The target is an HTH merR-type domain-containing protein from Oenococcus.

Target sequence: MRMDEELKSRKVNELVDFQHIIHSMVKDDNVLIGISDLSDATGVSQTQLRYWLEKGYLKSRGTAKKKKFIYGTVFFVRMIKKYQDEGFTLASAVEHTKRHSTMIKAIKKMVFDRLENVQEEEKSTLIDLGVFDPQENKHLFASVTENGTKFELH

Starting minibinder sequence: SVPEGEAILQYLVDNASEDLKEDVKELQRRARRLVAAAKSEKEAEGALNAAIITAELLKMPTYN

The predicted pose of the binder on its target:
């Protein structure tokens, strides 16, 4: 394995670890984060974050003196930064990030609309995606194993 | 366990952000109906698992 591949793997692991830390912080505190925490979590300077706010690329809560952000803002800012690092302009990076978020929102809606049950088995996870054939009252099930996913009607 | 799943889901409802609160409450209502209709403890736990996982998924980042 080349050194570049190891460095890329480390960066992905650090990103995942960072996401877990931020999720835990927001969940534990159940409180919005401030701009300094957002800056620390994303590597984007507070000056840049204030500029992005001024341009309307970010949304905030709280008072004019104490801008606050939901934890999802961390991931939004990190994605903008990722696109900028790849050579996109700020406006283009924001546009691509919004489009990506729309696709994730559709997947979330599908889960919200359809997911009724998740059961762990010894070597599989059984997922009930709700009624598929209302005439026979059959549900679409996904059986997820190490080897893949199989759909079944029951 | 069912009591643990119900406590976790209640915590998620109580602590849901303003923009998610109604959705997480709906997940809780659906889970309560599914638990009441469940024919086994495993089925009841599965319904609570689905609600908890969905609530956590809703918290994952989407802009706007």
């Amino acid at each position: 394995m080349r050194m570049d591949e190891e460095l890329k793997s480390r960066k992905v692991n650090e990103l995942v670890d960072f996401q877990h830390i931020i999720h835990s912080m927001v969940k534990d505190d159940n409180v919005l984060i401030g701009i300094s925490d957002l800056s620390d979590a994303t590597g984007v300077s507070q000056t840049q974050l204030r500029y992005w706010l001024e341009k309307g690329y970010l949304k905030s809560r709280g008072t004019a003196k104490k801008k606050k952000f939901i934890y999802g803002t961390v991931f939004f800012v990190r994605m903008i930064k990722k696109y900028q690092d790849e050579g996109f302009t700020l406006a283009s990076a924001v546009e691509h990030t919004k489009r990506h978020s729309t696709m994730i929102k559709a997947i979330k809606k599908m889960v919200f609309d359809r997911l009724e049950n998740v059961q762990e088995e010894e070597k599989s996870t059984l997922i009930d995606l709700g009624v598929f054939d209302p005439q026979e009252n059959k549900h679409l099930f996904a059986s997820v194993t190490e080897n893949g996913t199989k759909f079944e009607l029951h | 366990s069912v009591p643990e799943g119900e406590a976790i889901l209640q915590y998620l409802v109580d602590n849901a952000s303003e923009d998610l609160k109604e959705d997480v409450k709906e997940l809780q209502r659906r889970a309560r109906r599914l638990v009441a209709a469940a024919k086994s403890e495993k089925e009841a736990e599965g319904a609570l698992n689905a609600a908890i996982i969905t609530a956590e998924l809703l918290k994952m980042p989407t802009y706007n």

All structures and effects on binding here were computed rather than measured, with each outcome reflecting how a predictive model judged the interface.

## Candidate 1

The binder changed from E to K at position 56 and K to M at position 59, both in helix 3. E56 had no stable partner, while K59 sat near the target's K27. Computed binding went up, and this became the baseline. K56 rested against target I22, M59 against target V26, and the binder's Y11 gained a hydrogen bond to target H23. Relieved charge repulsion and added nonpolar contact may both have helped.

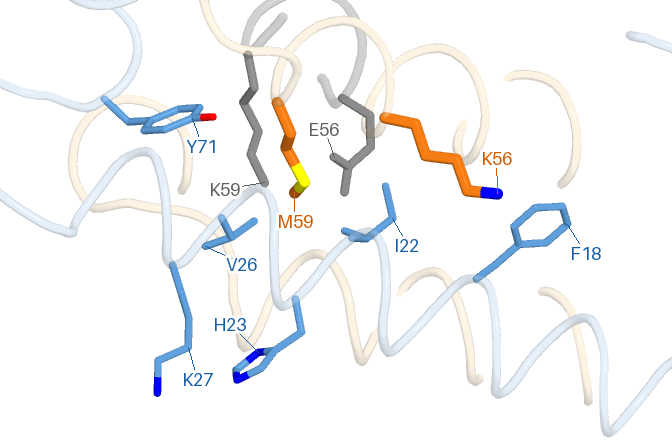
E to K at position 56 and K to M at position 59 near target I22, V26 and K27, with old side chains gray, new ones orange and target residues blue. The close-ups each come from a single predicted structure, whose polar contacts are dashed; the description keeps to bonds found in a majority of the models.

## Candidate 2

In helix 2, D to K at position 23 reversed a charge lying against target F112. The ranking hardly moved, and the baseline stayed. K23 touched the same ring, suggesting that charge mattered little there.

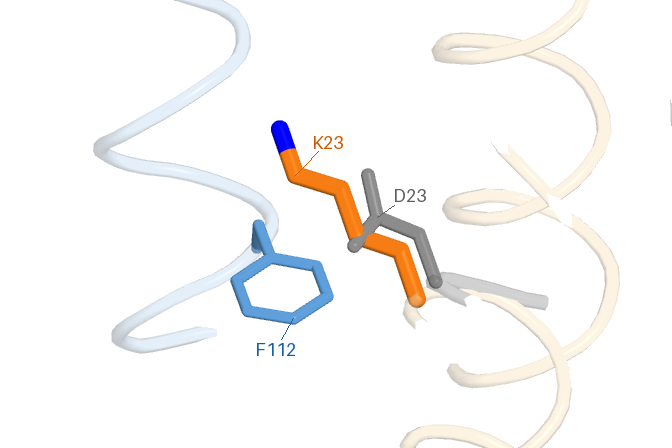
D to K at position 23, beside target F112.

## Candidate 3

R to T at position 30 came with E to I at position 43. R30 had lain against target F112 and hydrogen-bonded to its backbone, while the backbone of E43 bonded to target N117. The candidate ranked far lower and was dropped. It could not be placed reliably on the target. Threonine probably lacked arginine's reach, though either change could have been responsible.

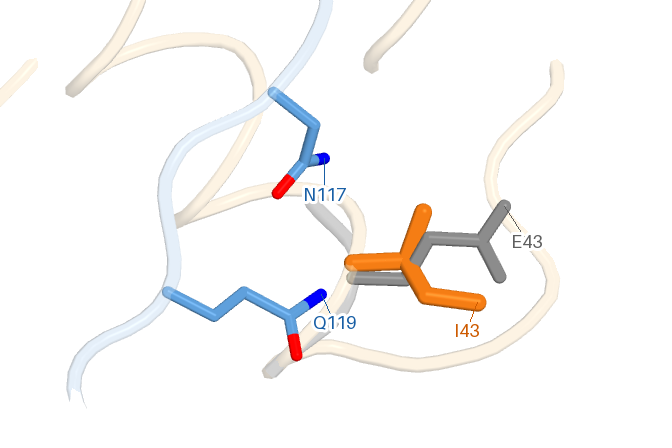
E to I at position 43, with target N117 and Q119.

## Candidate 4

In helix 1, I to G at position 8 removed a side chain that only grazed target L15. Computed binding was essentially unchanged, and I8 was retained. Glycine made no lasting contact and the binder's Y11 lost target H23, so these contacts apparently contributed little at this stage.

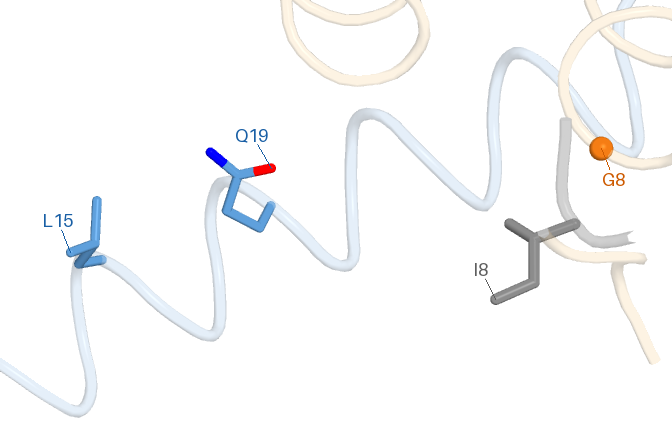
I to G at position 8, near target L15 and Q19.

## Candidate 5

Helix 3 received E to T at position 43 and A to N at position 50. E43 had bonded through its backbone to target N117, and A50 had nestled against target L115, E116 and N117. This candidate was predicted to bind far more weakly and was discarded. No dependable binding arrangement emerged. Asparagine may have crowded the snug site at 50, but position 43, also altered in candidate 3, remained a suspect.

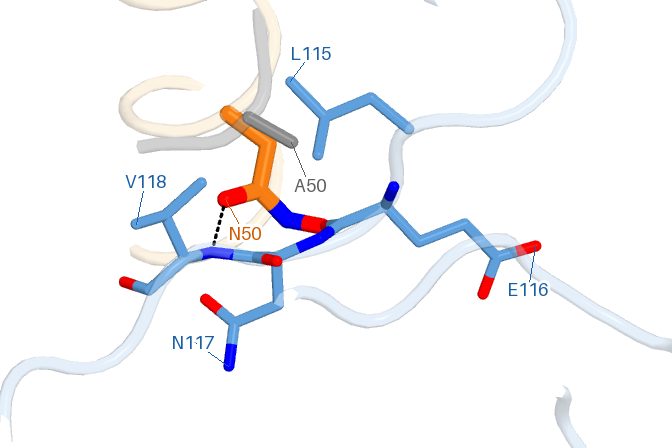
A to N at position 50, with target L115 through V118.

## Candidate 6

The changes were Y to F at position 11 and N to Q at position 64. Y11 had hydrogen-bonded to target Q19 and H23, and the terminal N64 to target K59. The candidate ranked about level with the baseline, which stood. F11 only brushed its former partners, while Q64 lay against target L58 and K59. The lost bonds may have been dispensable, or the changes may have offset each other.

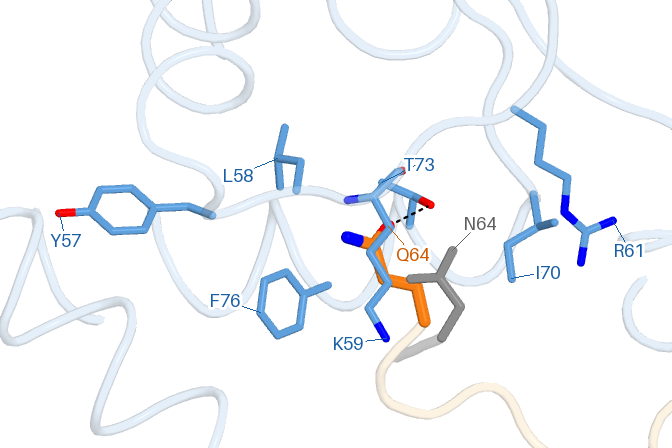
N to Q at position 64, near target L58 and K59.

## Candidate 7

D to E at position 23 accompanied L to A at position 57. D23 had touched target F112, and L57, in helix 3, target K108 and V111. Computed binding went down, so neither was kept. E23 preserved its contact, whereas A57 retained only a backbone hydrogen bond to target K108. Losing leucine's nonpolar bulk was the likelier cause, since position 23 had already tolerated lysine.

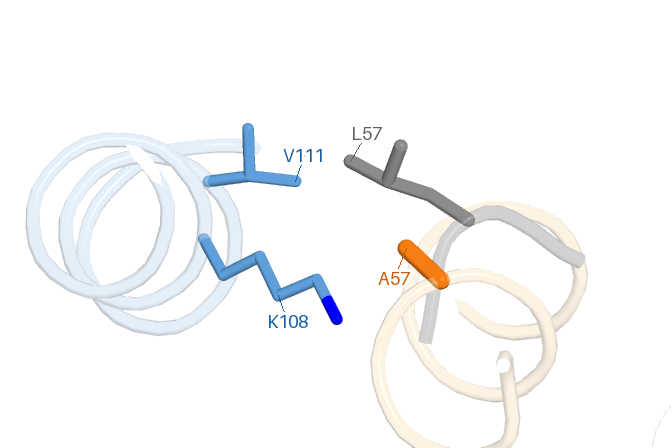
L to A at position 57, with target K108 and V111.

## Candidate 8

E to R at position 4, in helix 1, was paired with L to H at position 20, in the following loop. E4 had skimmed target L15, and L20 had no consistent partner. Predicted to bind more tightly, this candidate became the baseline. R4 lightly touched target F18, and H20 hydrogen-bonded to target D29. The backbones of binder N15 and S17 also bonded to target N30 and D29, respectively, suggesting that this stretch had become a polar anchor.

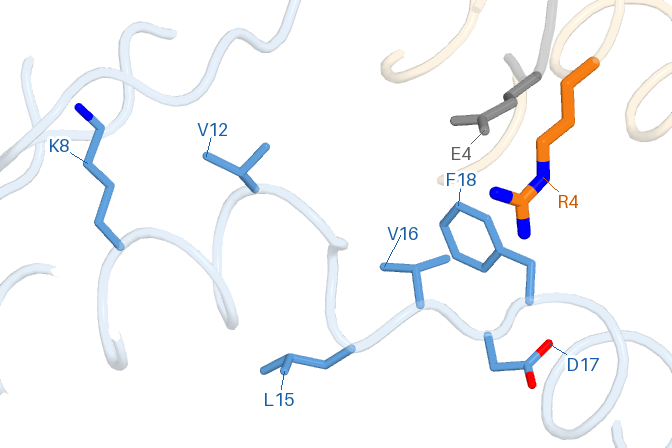
E to R at position 4, near target L15 and F18.

## Candidate 9

In the binder's tail, T to E at position 62 replaced a residue that touched target I104 and hydrogen-bonded to target K108. The change was predicted to strengthen binding and was carried forward. E62 lay against target F75, and binder Y63 against target I104. Hydrogen bonds to target K108 now came from binder Y63 and N64, while that from M60 disappeared. The benefit probably lay in this reseating of the tail.

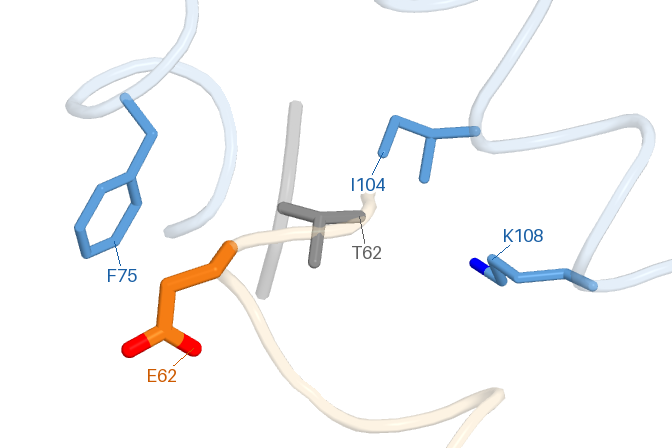
T to E at position 62, with target F75, I104 and K108.

## Candidate 10

E to S at position 62 shortened the side chain resting on target F75. The candidate ranked lower, so glutamate stayed. S62 and binder M60 bonded to target K108, while Y63 and N64 lost their bonds to it. Like threonine, serine seemed to favor the earlier tail arrangement.

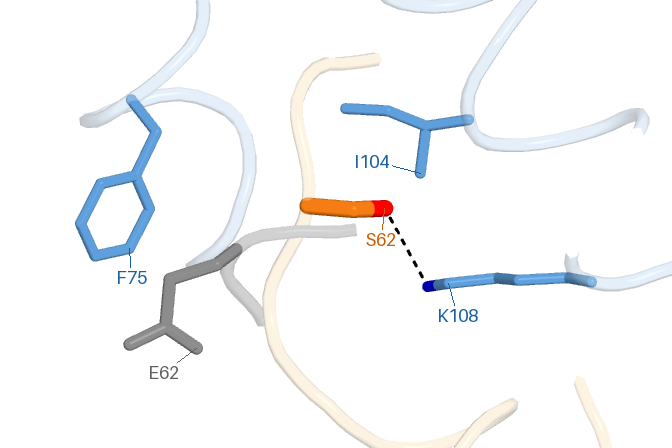
E to S at position 62, with target F75, I104 and K108.

## Candidate 11

Helix 3 changed from A to D at position 55 and K to L at position 56. A55 had no regular target contact, and K56 by now leaned on target M25. The result was expected to be a weaker binder and was set aside. D55 found no partner and L56 still met M25, but binder N15 lost contact with target V26, and S17 its backbone bond to target D29. Contacts at the changed positions did not explain the decline.

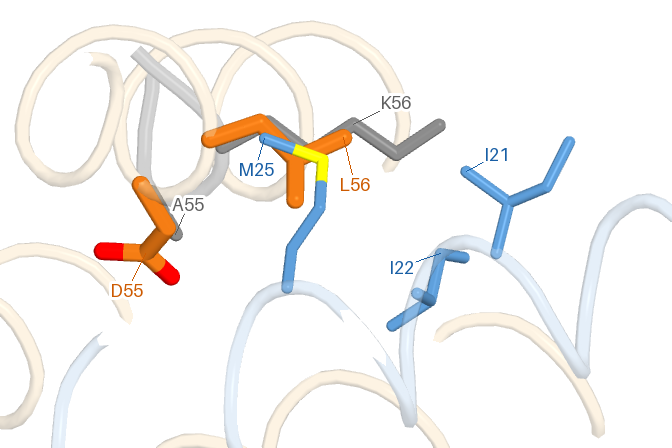
A to D at position 55 and K to L at position 56, near target I21, I22 and M25.

## Candidate 12

M to H at position 59 came with P to D at position 61. M59 had contacted target D29, and P61 the rings of target Y71 and F75. Computed binding went down sharply, and the baseline held. H59 merely grazed target M25, D61 made only glancing contacts, and binder N15 and S17 lost their backbone bonds. A charged aspartate plausibly suited the aromatic patch less well than rigid, nonpolar proline, although histidine may have contributed.

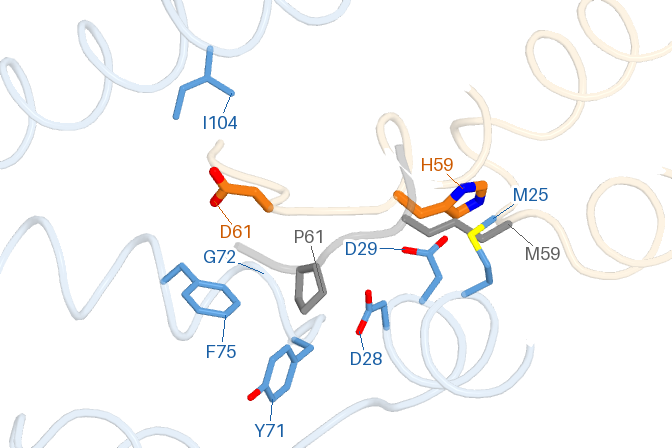
M to H at position 59 and P to D at position 61, with target M25, D29, Y71 and F75.

## Candidate 13

T to M at position 54 enlarged a helix 3 residue seated against target V111 and F112. This alone was predicted to weaken binding greatly, so threonine remained. M54 met target F112 and L115, while the distant binder N15 and S17 lost backbone bonds to target N30 and D29. The longer side chain may have wedged the surfaces apart.

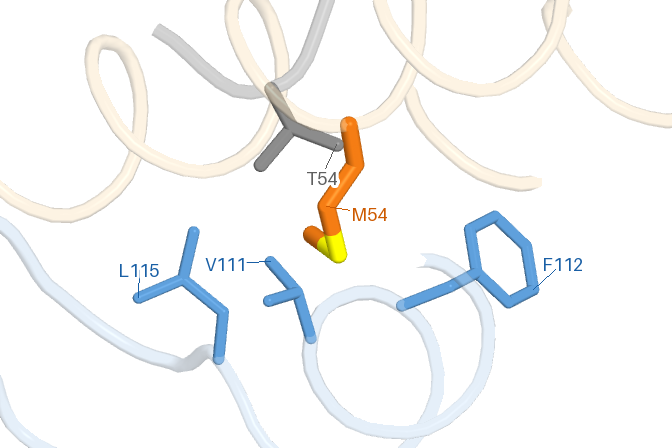
T to M at position 54, with target V111, F112 and L115.

## Candidate 14

S to N at position 17 was combined with E to M at position 26. S17 had held target D29 through backbone and side chain, and E26 had touched target F112. The pair ranked far lower and was not adopted. N17 still bonded to D29, in a different geometry, and M26 still met F112. However, binder R30 no longer lay against F112, and E62 left target F75. The cost may have come from these indirect shifts, which could not be assigned to either change.

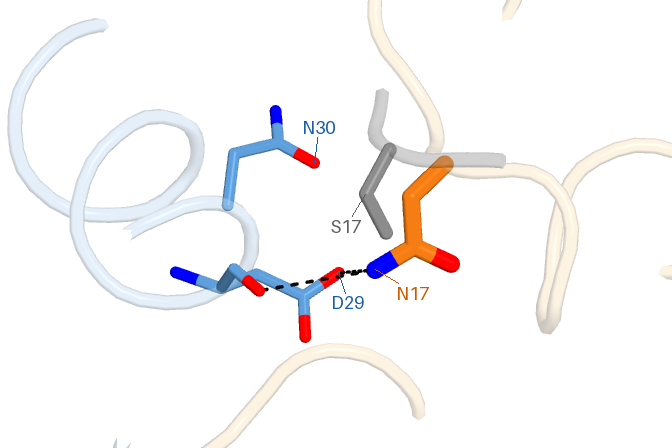
S to N at position 17, beside target D29 and N30.

## Candidate 15

The changes were H to Y at position 20 and L to F at position 57. H20 had bonded to target D29, and L57 had rested on target K108 and V111. Computed binding went down, and both were dropped. Y20 had no stable partner, F57 additionally reached target I107, and the binder shifted on the target. Lost bonds to D29, the bulkier ring at 57, or both could have been responsible.

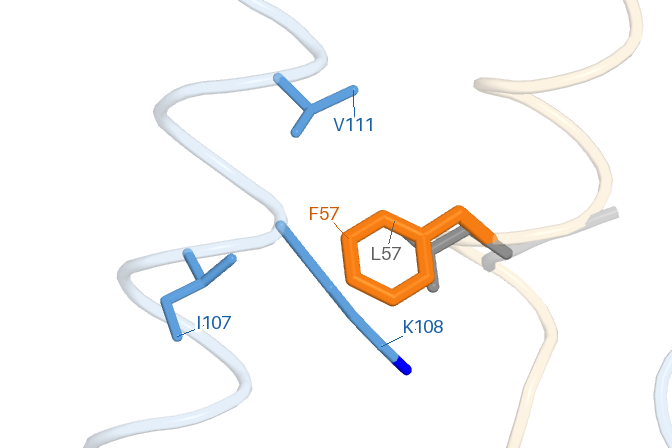
L to F at position 57, with target I107, K108 and V111.

## Candidate 16

D to Y at position 23 put an aromatic ring where aspartate had touched target F112. Predicted binding stayed about the same, and aspartate was kept. Y23 made the same contact, again suggesting a permissive position.

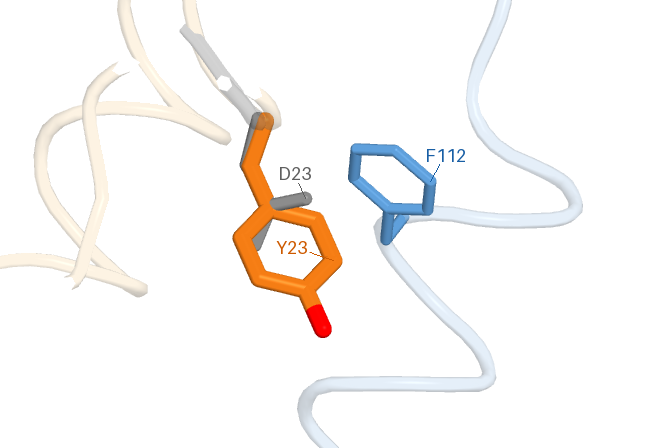
D to Y at position 23, beside target F112.

## The final design and what the target favors

Candidate 9 was the best overall and ranked far higher than the start. It carried R4, H20, K56, M59 and E62.

Final sequence: SVPRGEAILQYLVDNASEDHKEDVKELQRRARRLVAAAKSEKEAEGALNAAIITAKLLMMPEYN

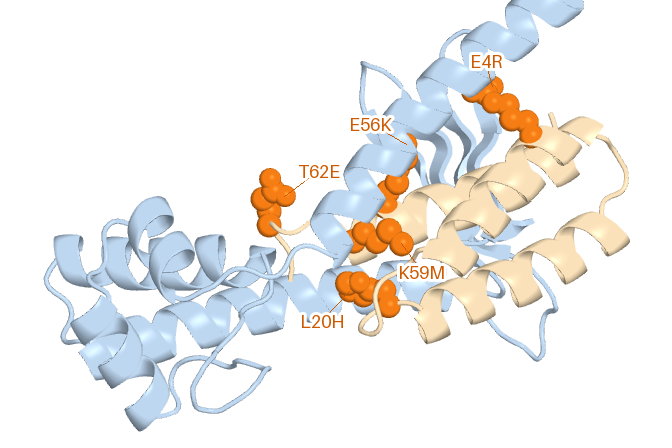
The final complex, with the target pale blue, the binder pale orange and side chains that differ from the start as orange spheres.

The predictions favored a close fit along binder helix 3. E43, G46 and N49 hydrogen-bonded to the target strand at N117 and V118, while small A50, compact T54 and aliphatic L57 and L58 lined the surface from that strand to target K108. From helix 2, the long R30 reached the backbone of target F112, while position 23 tolerated acidic, basic or aromatic side chains.

Around this core, the predictions favored S17 and H20 as hydrogen-bond partners for target D29, with helix 1 covering target F18, I22 and V26, and K56 and uncharged M59 nearby. In the tail, they preferred proline at 61 against target Y71 and F75, and glutamate at 62, with Y63 and N64 bonding to target K108.

The clearest things to avoid were a long side chain like methionine at 54 and a small hydroxyl residue at 62. Paired changes argued less directly against shrinking or enlarging L57, placing a charge at 61, or disturbing S17, R30, E43 and A50.